# Designing an antibody Fv against a DUF2188 domain-containing protein

The target is a DUF2188 domain-containing protein from Bacillaceae: MERKVYEILYNDEKDHWELKRQGADKPTRTFDNKEDTYQYGRGLCDENRPSELIIHNMDGEVEDKSMYNGTS

The starting Fv (each chain numbered sequentially, with H: and L: marking heavy and light residues and target residues left unprefixed): VH: QVQLQESGPGLVKPSQTLSLTCSFSGFSLDGSDVSVGWIRQPSGKGLEWLAHIEGDDITRYNPSLKSRLTISKDTSKNQVSLKITSVTAADTAVYFCARTDVPEPGFDSWGQGTLVTVSS VL: DIQMTQSTSSLSASVGDRVTITCRASQSISNYLNWYQQKPGKAVKLLIYWADNLESGVPSRFSGSGSGTDYTLTISSLQQEDFATYFCQQDFSLLDTFGQGTKLEIK

Folding the sequences together gives this model.
Amino acid sequence: MERKVYEILYNDEKDHWELKRQGADKPTRTFDNKEDTYQYGRGLCDENRPSELIIHNMDGEVEDKSMYNGTS
Amino acid sequence: QVQLQESGPGLVKPSQTLSLTCSFSGFSLDGSDVSVGWIRQPSGKGLEWLAHIEGDDITRYNPSLKSRLTISKDTSKNQVSLKITSVTAADTAVYFCARTDVPEPGFDSWGQGTLVTVSS
Amino acid sequence: DIQMTQSTSSLSASVGDRVTITCRASQSISNYLNWYQQKPGKAVKLLIYWADNLESGVPSRFSGSGSGTDYTLTISSLQQEDFATYFCQQDFSLLDTFGQGTKLEIK
């Protein structure tokens, strides 16, 4: 029913990448590199459909979005 | 301060559904900061992760068991439940619930476990 | 699935010994490896998270190291209360997996 939205964000201050539920105070998970963050986020979104994964670059700009439709 | 306690039926017959409850205190499972998982240990064997639930209802399941598992929570009672359908002798184990504090790795607080035996 | 192997199931040592317990992953887990201590009748205890970070309240004689696929837990001077079973666990993937455990026994 309600689509779960996750974001992949670079945290300049901590020098790491975050997988974060949109609107959350803390990240769900952090990794040192973007690729690992993306693979984890993709799997989590796939398992919790309907969902969306918004990928940001290091400047904070959206560079891609992936939709995970249906129900898990 | 953080405490978790498992409760379960002790004995379950094959083909039935196993229901477990984790009652906890010292934290709330009502946001995205904390999660609770279930881990089991057959006698004399290693640990097997089963399932995980966050305060925002995001779930993860062990894929080899996913078709038989259901994790749920009751935030008002500070409880997490696990159901395992169609049990066999292979489901005999000590069952633990444990907490993580996202984004922190690892299970930083565990219950003492509850033994469930599947026997006819 | 990422398999975690603790090749030594049982290890005998004496109080005061330096003890090393090893864990190997079937693929690189980029230091996302945790260590736990299990004693009969007690709750399982997190010792080390993400390869080498000591959990709060854990004695400094415990340390972790390793990278890629190979990880170790070291107890620099074994104490009487350290006789227990030790498990490694990876949290790199969405499927958490544990090693089979290494039981540390008094010699």
């Amino acid at each position: 029913m309600e689509r779960k939205v996750y974001e992949i964000l670079y945290n300049d201050e901590k020098d790491h990448w975050e997988l974060k539920r949109q609107g959350a105070d803390k990240p769900t998970r952090t990794f040192d590199n973007k690729e690992d963050t993306y693979q984890y986020g993709r799997g989590l979104c796939d398992e919790n459909r309907p969902s969306e994964l918004i990928i940001h670059n290091m400047d904070g700009e959206v560079e891609d979005k992936s939709m995970y439709n249906g129900t898990s | 301060q953080v405490q978790l306690q498992e409760s379960g039926p002790g004995l379950v017959k094959p083909s039935q559904t196993l229901s477990l409850t984790c009652s906890f205190s010292g934290f709330s499972l009502d946001g995205s900061d904390v999660s609770v998982g279930w881990i089991r240990q057959p006698s004399g064997k290693g640990l097997e992760w089963l399932a995980h639930i966050e305060g925002d209802d995001i779930t993860r399941y062990n894929p080899s068991l996913k078709s038989r598992l259901t994790i749920s929570k009751d935030t008002s009672k500070n409880q997490v439940s696990l159901k395992i359908t169609s049990v066999t002798a292979a489901d005999t184990a000590v069952y633990f619930c444990a907490r993580t504090d996202v984004p922190e790795p690892g299970f930083d607080s565990w219950g003492q476990g509850t033994l469930v035996t599947v026997s006819s | 699935d990422i398999q975690m192997t603790q090749s030594t199931s049982s290890l005998s040592a004496s109080v005061g010994d330096r003890v090393t317990i090893t864990c190997r992953a079937s693929q690189s887990i980029s230091n996302y490896l945790n260590w736990y201590q299990q004693k009969p009748g007690k709750a399982v205890k997190l010792l080390i998270y993400w390869a080498d970070n000591l959990e709060s309240g854990v004695p400094s004689r415990f340390s972790g190291s390793g990278s890629g696929t190979d990880y170790t837990l070291t107890i620099s001077s074994l104490q009487q209360e350290d006789f227990a079973t030790y498990f490694c666990q990876q949290d790199f993937s969405l499927l958490d997996t544990f090693g089979q455990g290494t039981k540390l026994e008094i010699k």

Nothing here was measured: every structure and every effect on binding is a computed prediction.

1. Problem: Is predicted binding lower or higher after H:R60H and H:V102Y? Solution: Much lower. In the starting design, which is the current lead, H:R60 in CDR-H2 rests against target L44 and H:V102 in CDR-H3 against T28. The variant has no reliable bound arrangement. Histidine may lack arginine's reach, or tyrosine may crowd a space suited to valine, but the pair cannot tell us which.

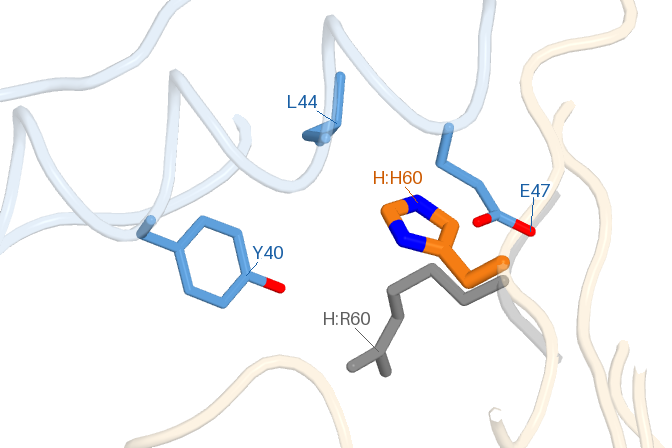
H:R60H beside target Y40, L44 and E47, with the old side chain in gray, the new one in orange and target residues in blue. Throughout, dashed lines are the polar contacts of just the one model drawn; a bond that most other predictions lack is treated as absent in the text.

2. Problem: Does the variant with H:D57Y and L:F92N outperform the current lead? Solution: No, it is predicted to underperform badly. H:D57 in CDR-H2 only grazes target N48, whereas L:F92 in CDR-L3 lies against F31 and D36. After the mutations, the model cannot place the antibody with confidence. Trading an aromatic ring for a small polar amide plausibly costs packing, though the added tyrosine may also interfere.

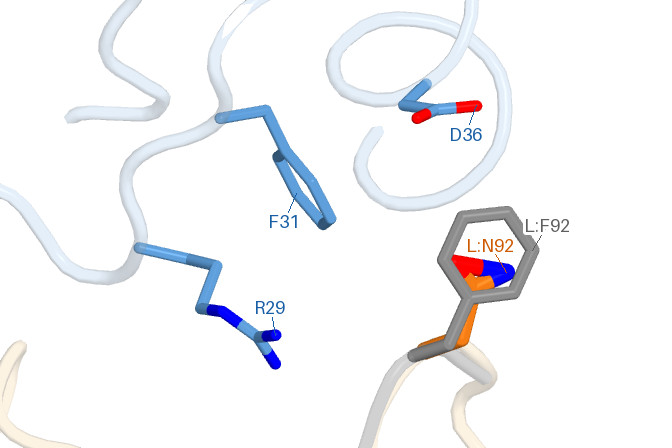
L:F92N with target R29, F31 and D36.

3. Problem: Would H:Y61D with L:L94Q make a stronger or a weaker candidate? Solution: Far weaker, the prediction suggests. In the current lead, H:Y61 in CDR-H2 makes a backbone hydrogen bond to target E47, and L:L94 in CDR-L3 covers Y40, G43 and L44. No dependable complex emerges for the variant. Aspartate could repel E47, and glutamine is probably a poorer match for that largely nonpolar helix face.

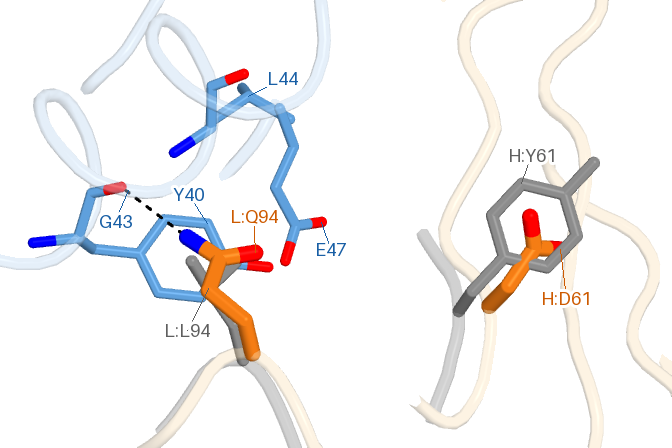
L:L94Q and H:Y61D with target Y40, G43, L44 and E47.

4. Problem: Does L:F92M strengthen, weaken or preserve binding? Solution: It preserves it, by the computed estimate. Phenylalanine sits against target F31 and D36, while methionine only brushes these two, R29 and Y40. H:P103 in CDR-H3 also loses its packing with R29 and T30. A flexible hydrophobic side chain seems an adequate substitute for the ring, but the current lead stays.

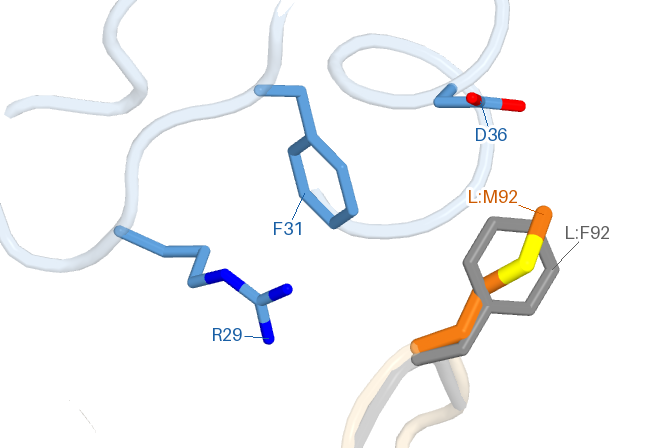
L:F92M with target R29, F31 and D36.

5. Problem: What's the binding verdict on H:Y61F? Solution: Indifferent, with no real change predicted. Removing the hydroxyl leaves the backbone hydrogen bond to target E47 intact, which probably explains the tolerance. H:P103 again comes away from R29 and T30 without an evident net cost. The mutation is not kept.

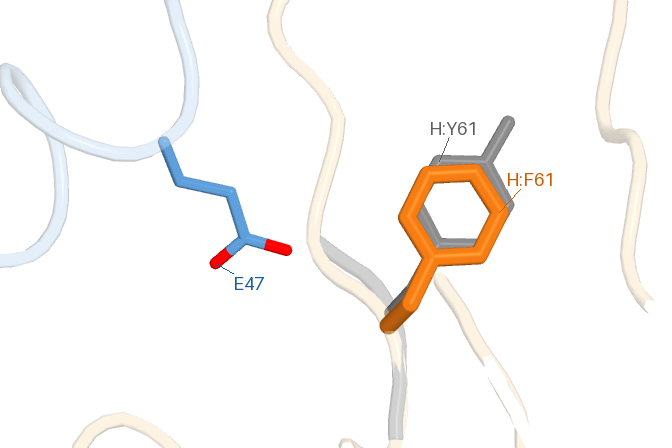
H:Y61F beside target E47.

6. Problem: Up, down or flat: binding after H:I58H and L:Y32V? Solution: Sharply down, in the prediction. H:I58 in CDR-H2 nestles among target K4, Y6, L44 and N48. L:Y32 in CDR-L1 leans on F31 and hydrogen bonds to the backbone of D32. With both replaced, the antibody's placement becomes uncertain. Histidine may be too polar for the first site, and valine has neither the reach nor the hydroxyl of tyrosine at the second.

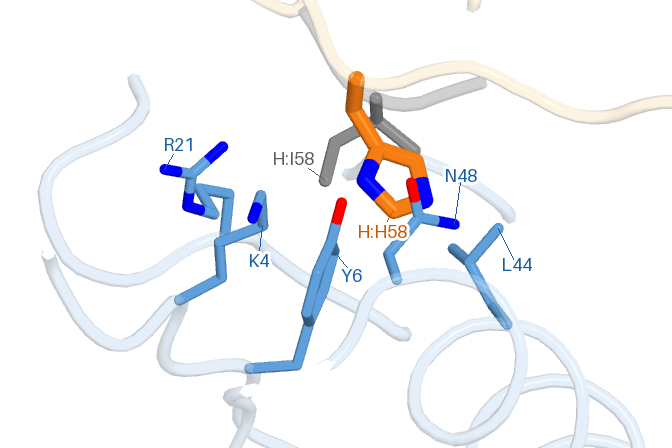
H:I58H, laid onto the earlier design's pose, with target K4, Y6, R21, L44 and N48.

7. Problem: Is predicted binding lower or higher after H:T59V and L:Y32E? Solution: Much lower. H:V59 in CDR-H2 retains the backbone hydrogen bond to target N48. L:E32 gives up tyrosine's contacts with F31 and D32 for a salt bridge to R29. Meanwhile L:D91 loses its own salt bridge to R29, and H:P103 its packing with R29 and T30. The glutamate may simply compete for an arginine that already has a partner, although a cost from H:T59V cannot be excluded.

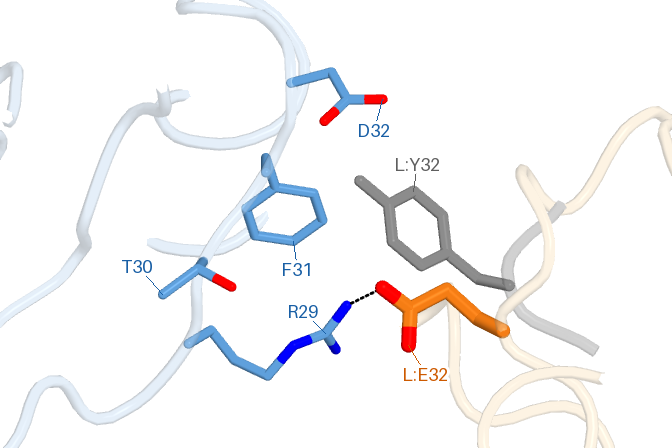
L:Y32E with target R29, T30, F31 and D32.

8. Problem: Is it fair to say that L:S30Y with L:Y32E outperforms the current lead? Solution: No, its modelled binding falls far short. L:S30 in CDR-L1 has only a glancing contact with target D36, while L:Y32 engages F31 and D32. The variant finds no convincing position on the target. A tyrosine two residues away apparently cannot make up for the one removed, and it may bring problems of its own.

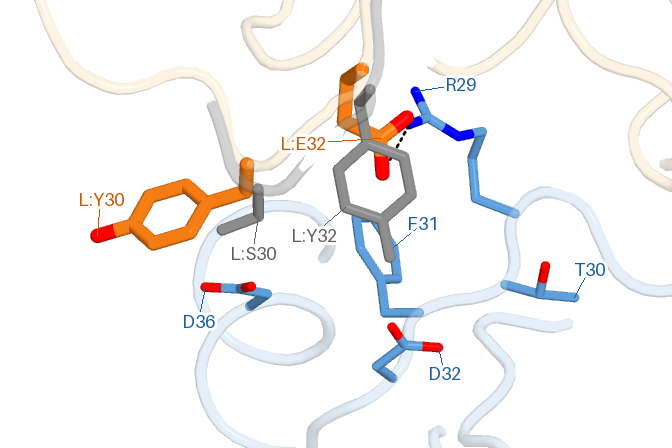
L:Y32E and L:S30Y with target R29, T30, F31, D32 and D36.

9. Problem: Would L:N31K make a stronger or a weaker candidate? Solution: Stronger, according to the model, and it becomes the current lead. Neither asparagine nor lysine at this CDR-L1 position touches the target consistently, and H:P103 loses its packing with target R29 and T30. The contacts do not explain the gain. Longer-range attraction to the target's acidic D32 and D36 is one possibility.

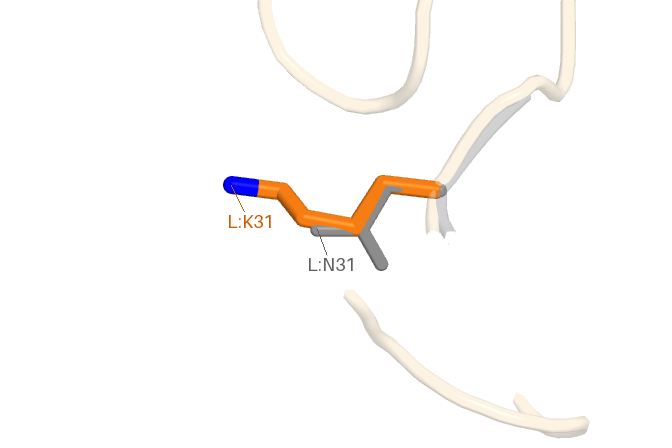
L:N31K, with no target residue close enough to be drawn.

10. Problem: At a best estimate, does H:I58L strengthen, weaken or preserve binding? Solution: It is predicted to preserve it. Leucine keeps isoleucine's contacts with target Y6, L44 and N48 but drops K4, while H:D56 gains a hydrogen bond to Y6. The site seems to accept either branching pattern in a hydrophobic residue of this size. The current lead keeps isoleucine.

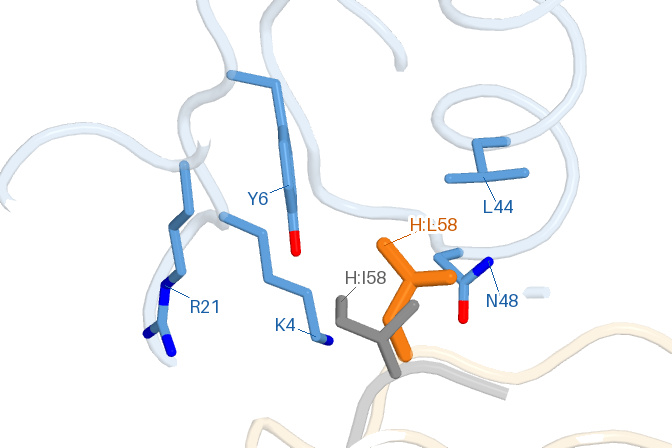
H:I58L with target K4, Y6, R21, L44 and N48.

11. Problem: What's the verdict on L:Y32L? Solution: Unfavorable, with much weaker binding expected. Leucine still lies against target F31, but the hydrogen bond to the D32 backbone disappears. H:R60 also ends up near target R29, bringing two positive charges together. This single mutation isolates the position and suggests that hydrophobic contact alone is insufficient: a flat ring, a polar group or both seem to matter.

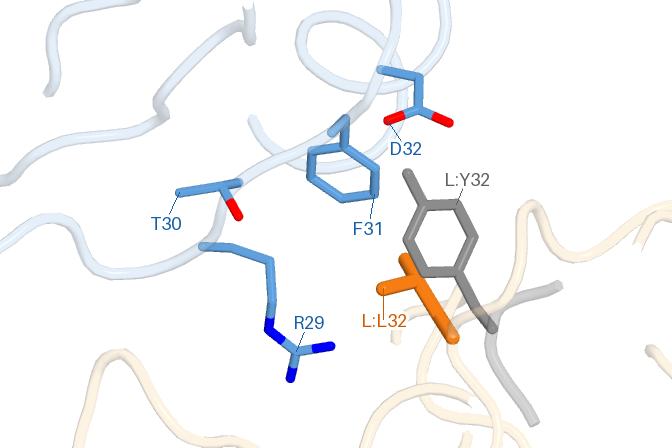
L:Y32L with target R29, T30, F31 and D32.

12. Problem: Up, down or flat: binding after H:D56T and L:S93G? Solution: Down, as computed. In CDR-H2, the salt bridge from H:D56 to target R21 becomes a hydrogen bond from neutral threonine. In CDR-L3, glycine skims Y40 just as L:S93 does. Losing the charge pair is the more visible explanation, though glycine could also loosen its loop.

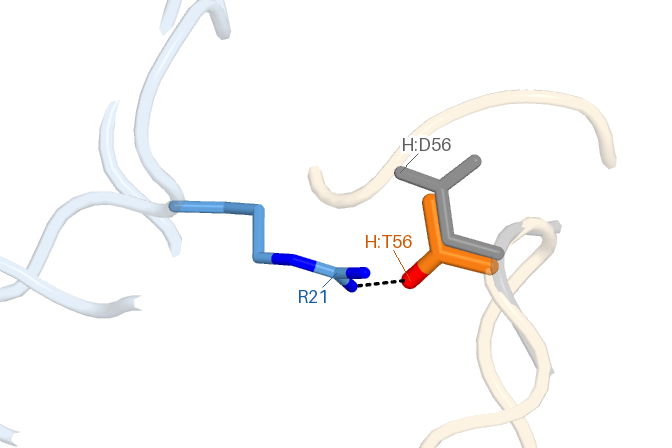
H:D56T beside target R21.

13. Problem: Is modelled binding lower or higher after H:I58W and L:L94Q? Solution: Lower. Tryptophan retains contact with target K4, Y6, L44 and N48 and extends to V5, R21, C45 and S51, while H:E54 gains a hydrogen bond to Y6. Glutamine keeps leucine's contacts with Y40 and G43 but loses L44. A wider footprint is no guarantee of a better fit. Both variants containing L:L94Q fare poorly, which casts suspicion on it, but neither tests it alone.

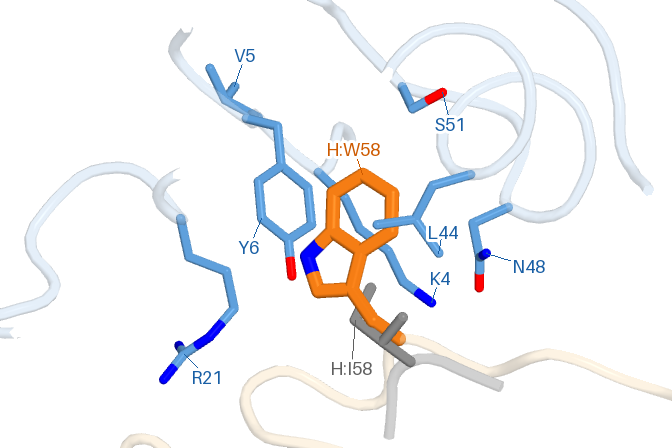
H:I58W with target K4, V5, Y6, R21, L44, N48 and S51.

14. Problem: Does the variant with H:G31T and L:S93T outperform the current lead? Solution: Yes, it is predicted to, and both mutations are carried forward. Neither H:G31 nor H:T31 in CDR-H1 holds a lasting target contact, and L:T93 grazes target Y40 as serine does. The gains appear elsewhere: H:S32 forms a backbone hydrogen bond to T28, and H:E54 and H:D56 both hydrogen bond to Y6. Threonine restricts the backbone, so either mutation might help settle the loops into a useful shape.

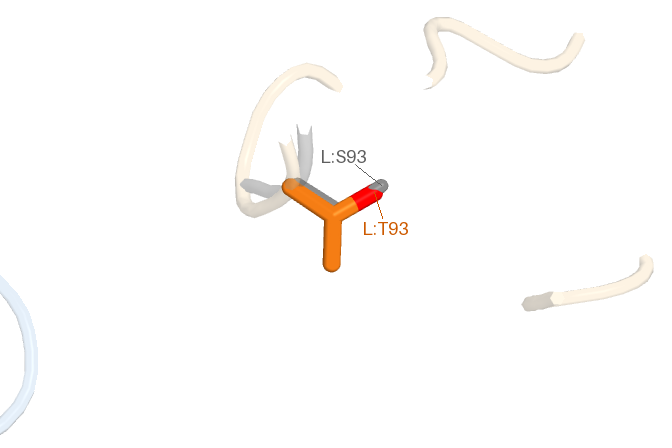
L:S93T, with no target residue near enough to be shown.

15. Problem: Would H:E54Y with L:K31N make a stronger or a weaker candidate? Solution: Stronger, the prediction suggests, and this variant becomes the current lead. In CDR-H2, glutamate's hydrogen bond to target Y6 gives way to tyrosine packing against T28. Restoring L:N31 removes a salt bridge to D32 that the lysine has by now formed. H:S32 gains contact with R21, and H:D33 loses a salt bridge to K26. Better packing may outweigh the lost polar contacts, but the two mutations are not separated.

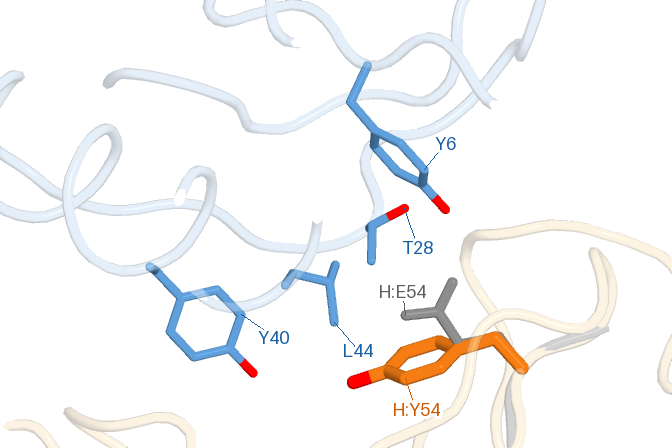
H:E54Y with target Y6, T28, Y40 and L44.

16. Problem: Do H:S35G and L:Y32H strengthen, weaken or preserve binding? Solution: They preserve it, by the computed estimate, so the current lead stays. Neither H:S35 nor H:G35 in CDR-H1 engages the target steadily. Histidine keeps a ring against target F31 and hydrogen bonds to R29 instead of D32. H:V102, H:P103 and H:P105 gain packing with K26, P27 and R29 respectively, while the hydrogen bonds from H:S32 to T28 and H:D56 to Y6 vanish. A polar aromatic ring may supply what leucine and glutamate cannot.

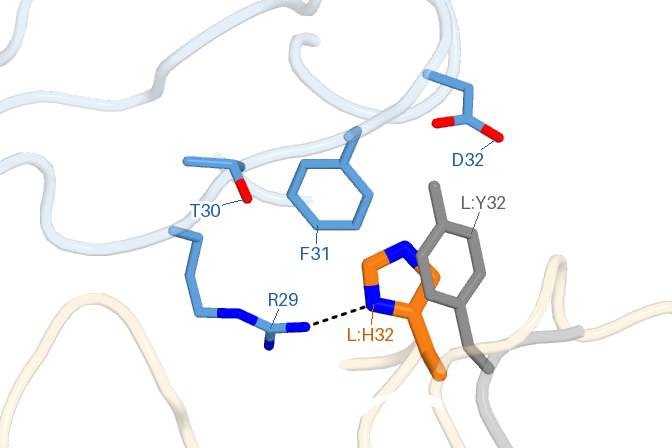
L:Y32H with target R29, T30, F31 and D32.

17. Problem: What's the binding verdict on H:S32L with H:R60K? Solution: Unfavorable, with weaker binding predicted. Leucine in CDR-H1 keeps contact with target R21 and adds A24, but loses the backbone hydrogen bond to T28. Lysine stays against L44 and adds a hydrogen bond to Y40. H:D56 trades its Y6 hydrogen bond and R21 packing for a backbone hydrogen bond to K4. H:D33 leaves K26, while H:V102 picks up K26 and H:P103 picks up R29. The heavy-chain loops may be shifting into a poorer fit, and either mutation could be responsible.

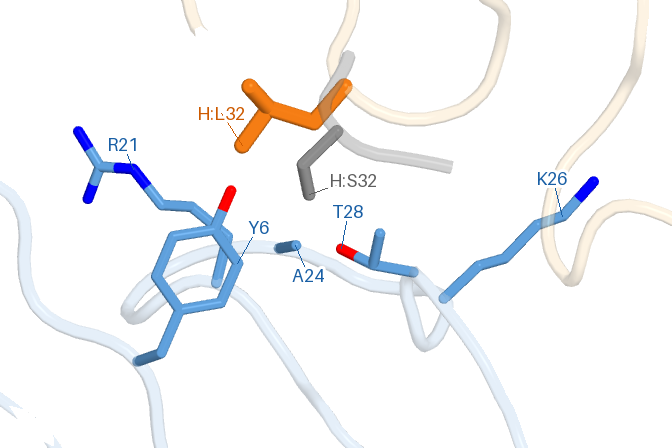
H:S32L with target Y6, R21, A24, K26 and T28.

The best design overall is variant 15, which is predicted to bind far better than the start and has a confidently modelled interface. It carries H:G31T, H:E54Y and L:S93T, with L:N31K reversed.

Its sequence is: VH: QVQLQESGPGLVKPSQTLSLTCSFSGFSLDTSDVSVGWIRQPSGKGLEWLAHIYGDDITRYNPSLKSRLTISKDTSKNQVSLKITSVTAADTAVYFCARTDVPEPGFDSWGQGTLVTVSS VL: DIQMTQSTSSLSASVGDRVTITCRASQSISNYLNWYQQKPGKAVKLLIYWADNLESGVPSRFSGSGSGTDYTLTISSLQQEDFATYFCQQDFTLLDTFGQGTKLEIK

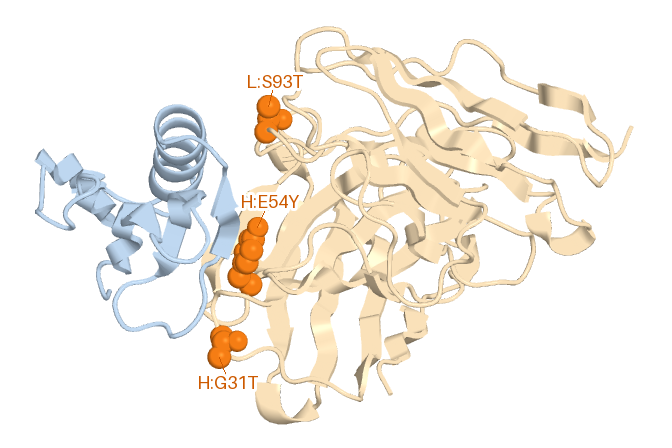
The whole final complex, with the target in pale blue, the antibody in pale orange and the side chains that differ from the start as orange spheres.

So what does this target want? Around target F31, the predictions favor a ring that can also hydrogen bond at L:Y32, with histidine tolerated alongside H:S35G, and a sizeable hydrophobic residue at L:F92. Along the target helix and neighboring Y6, they favor medium aliphatic side chains: leucine at L:L94, and isoleucine or leucine at H:I58. H:R60 adds packing against L44, while H:T59 and H:Y61 make backbone hydrogen bonds to N48 and E47.

The favored model also pairs charges, matching H:D56 with target R21, L:D91 with R29 and framework H:K66 with E47. Around T28, it combines packing from H:Y54 and H:V102 with a backbone hydrogen bond from the small H:S32. Threonines at H:T31 and L:T93 are favored as a pair, despite having little direct contact.

The predictions argue most clearly against an aliphatic or acidic replacement for L:Y32. With less certainty, because the mutations come in pairs, they also discourage polar amides at L:F92 and L:L94, removing the charge of H:D56, and adding bulk at H:S32 or H:V102.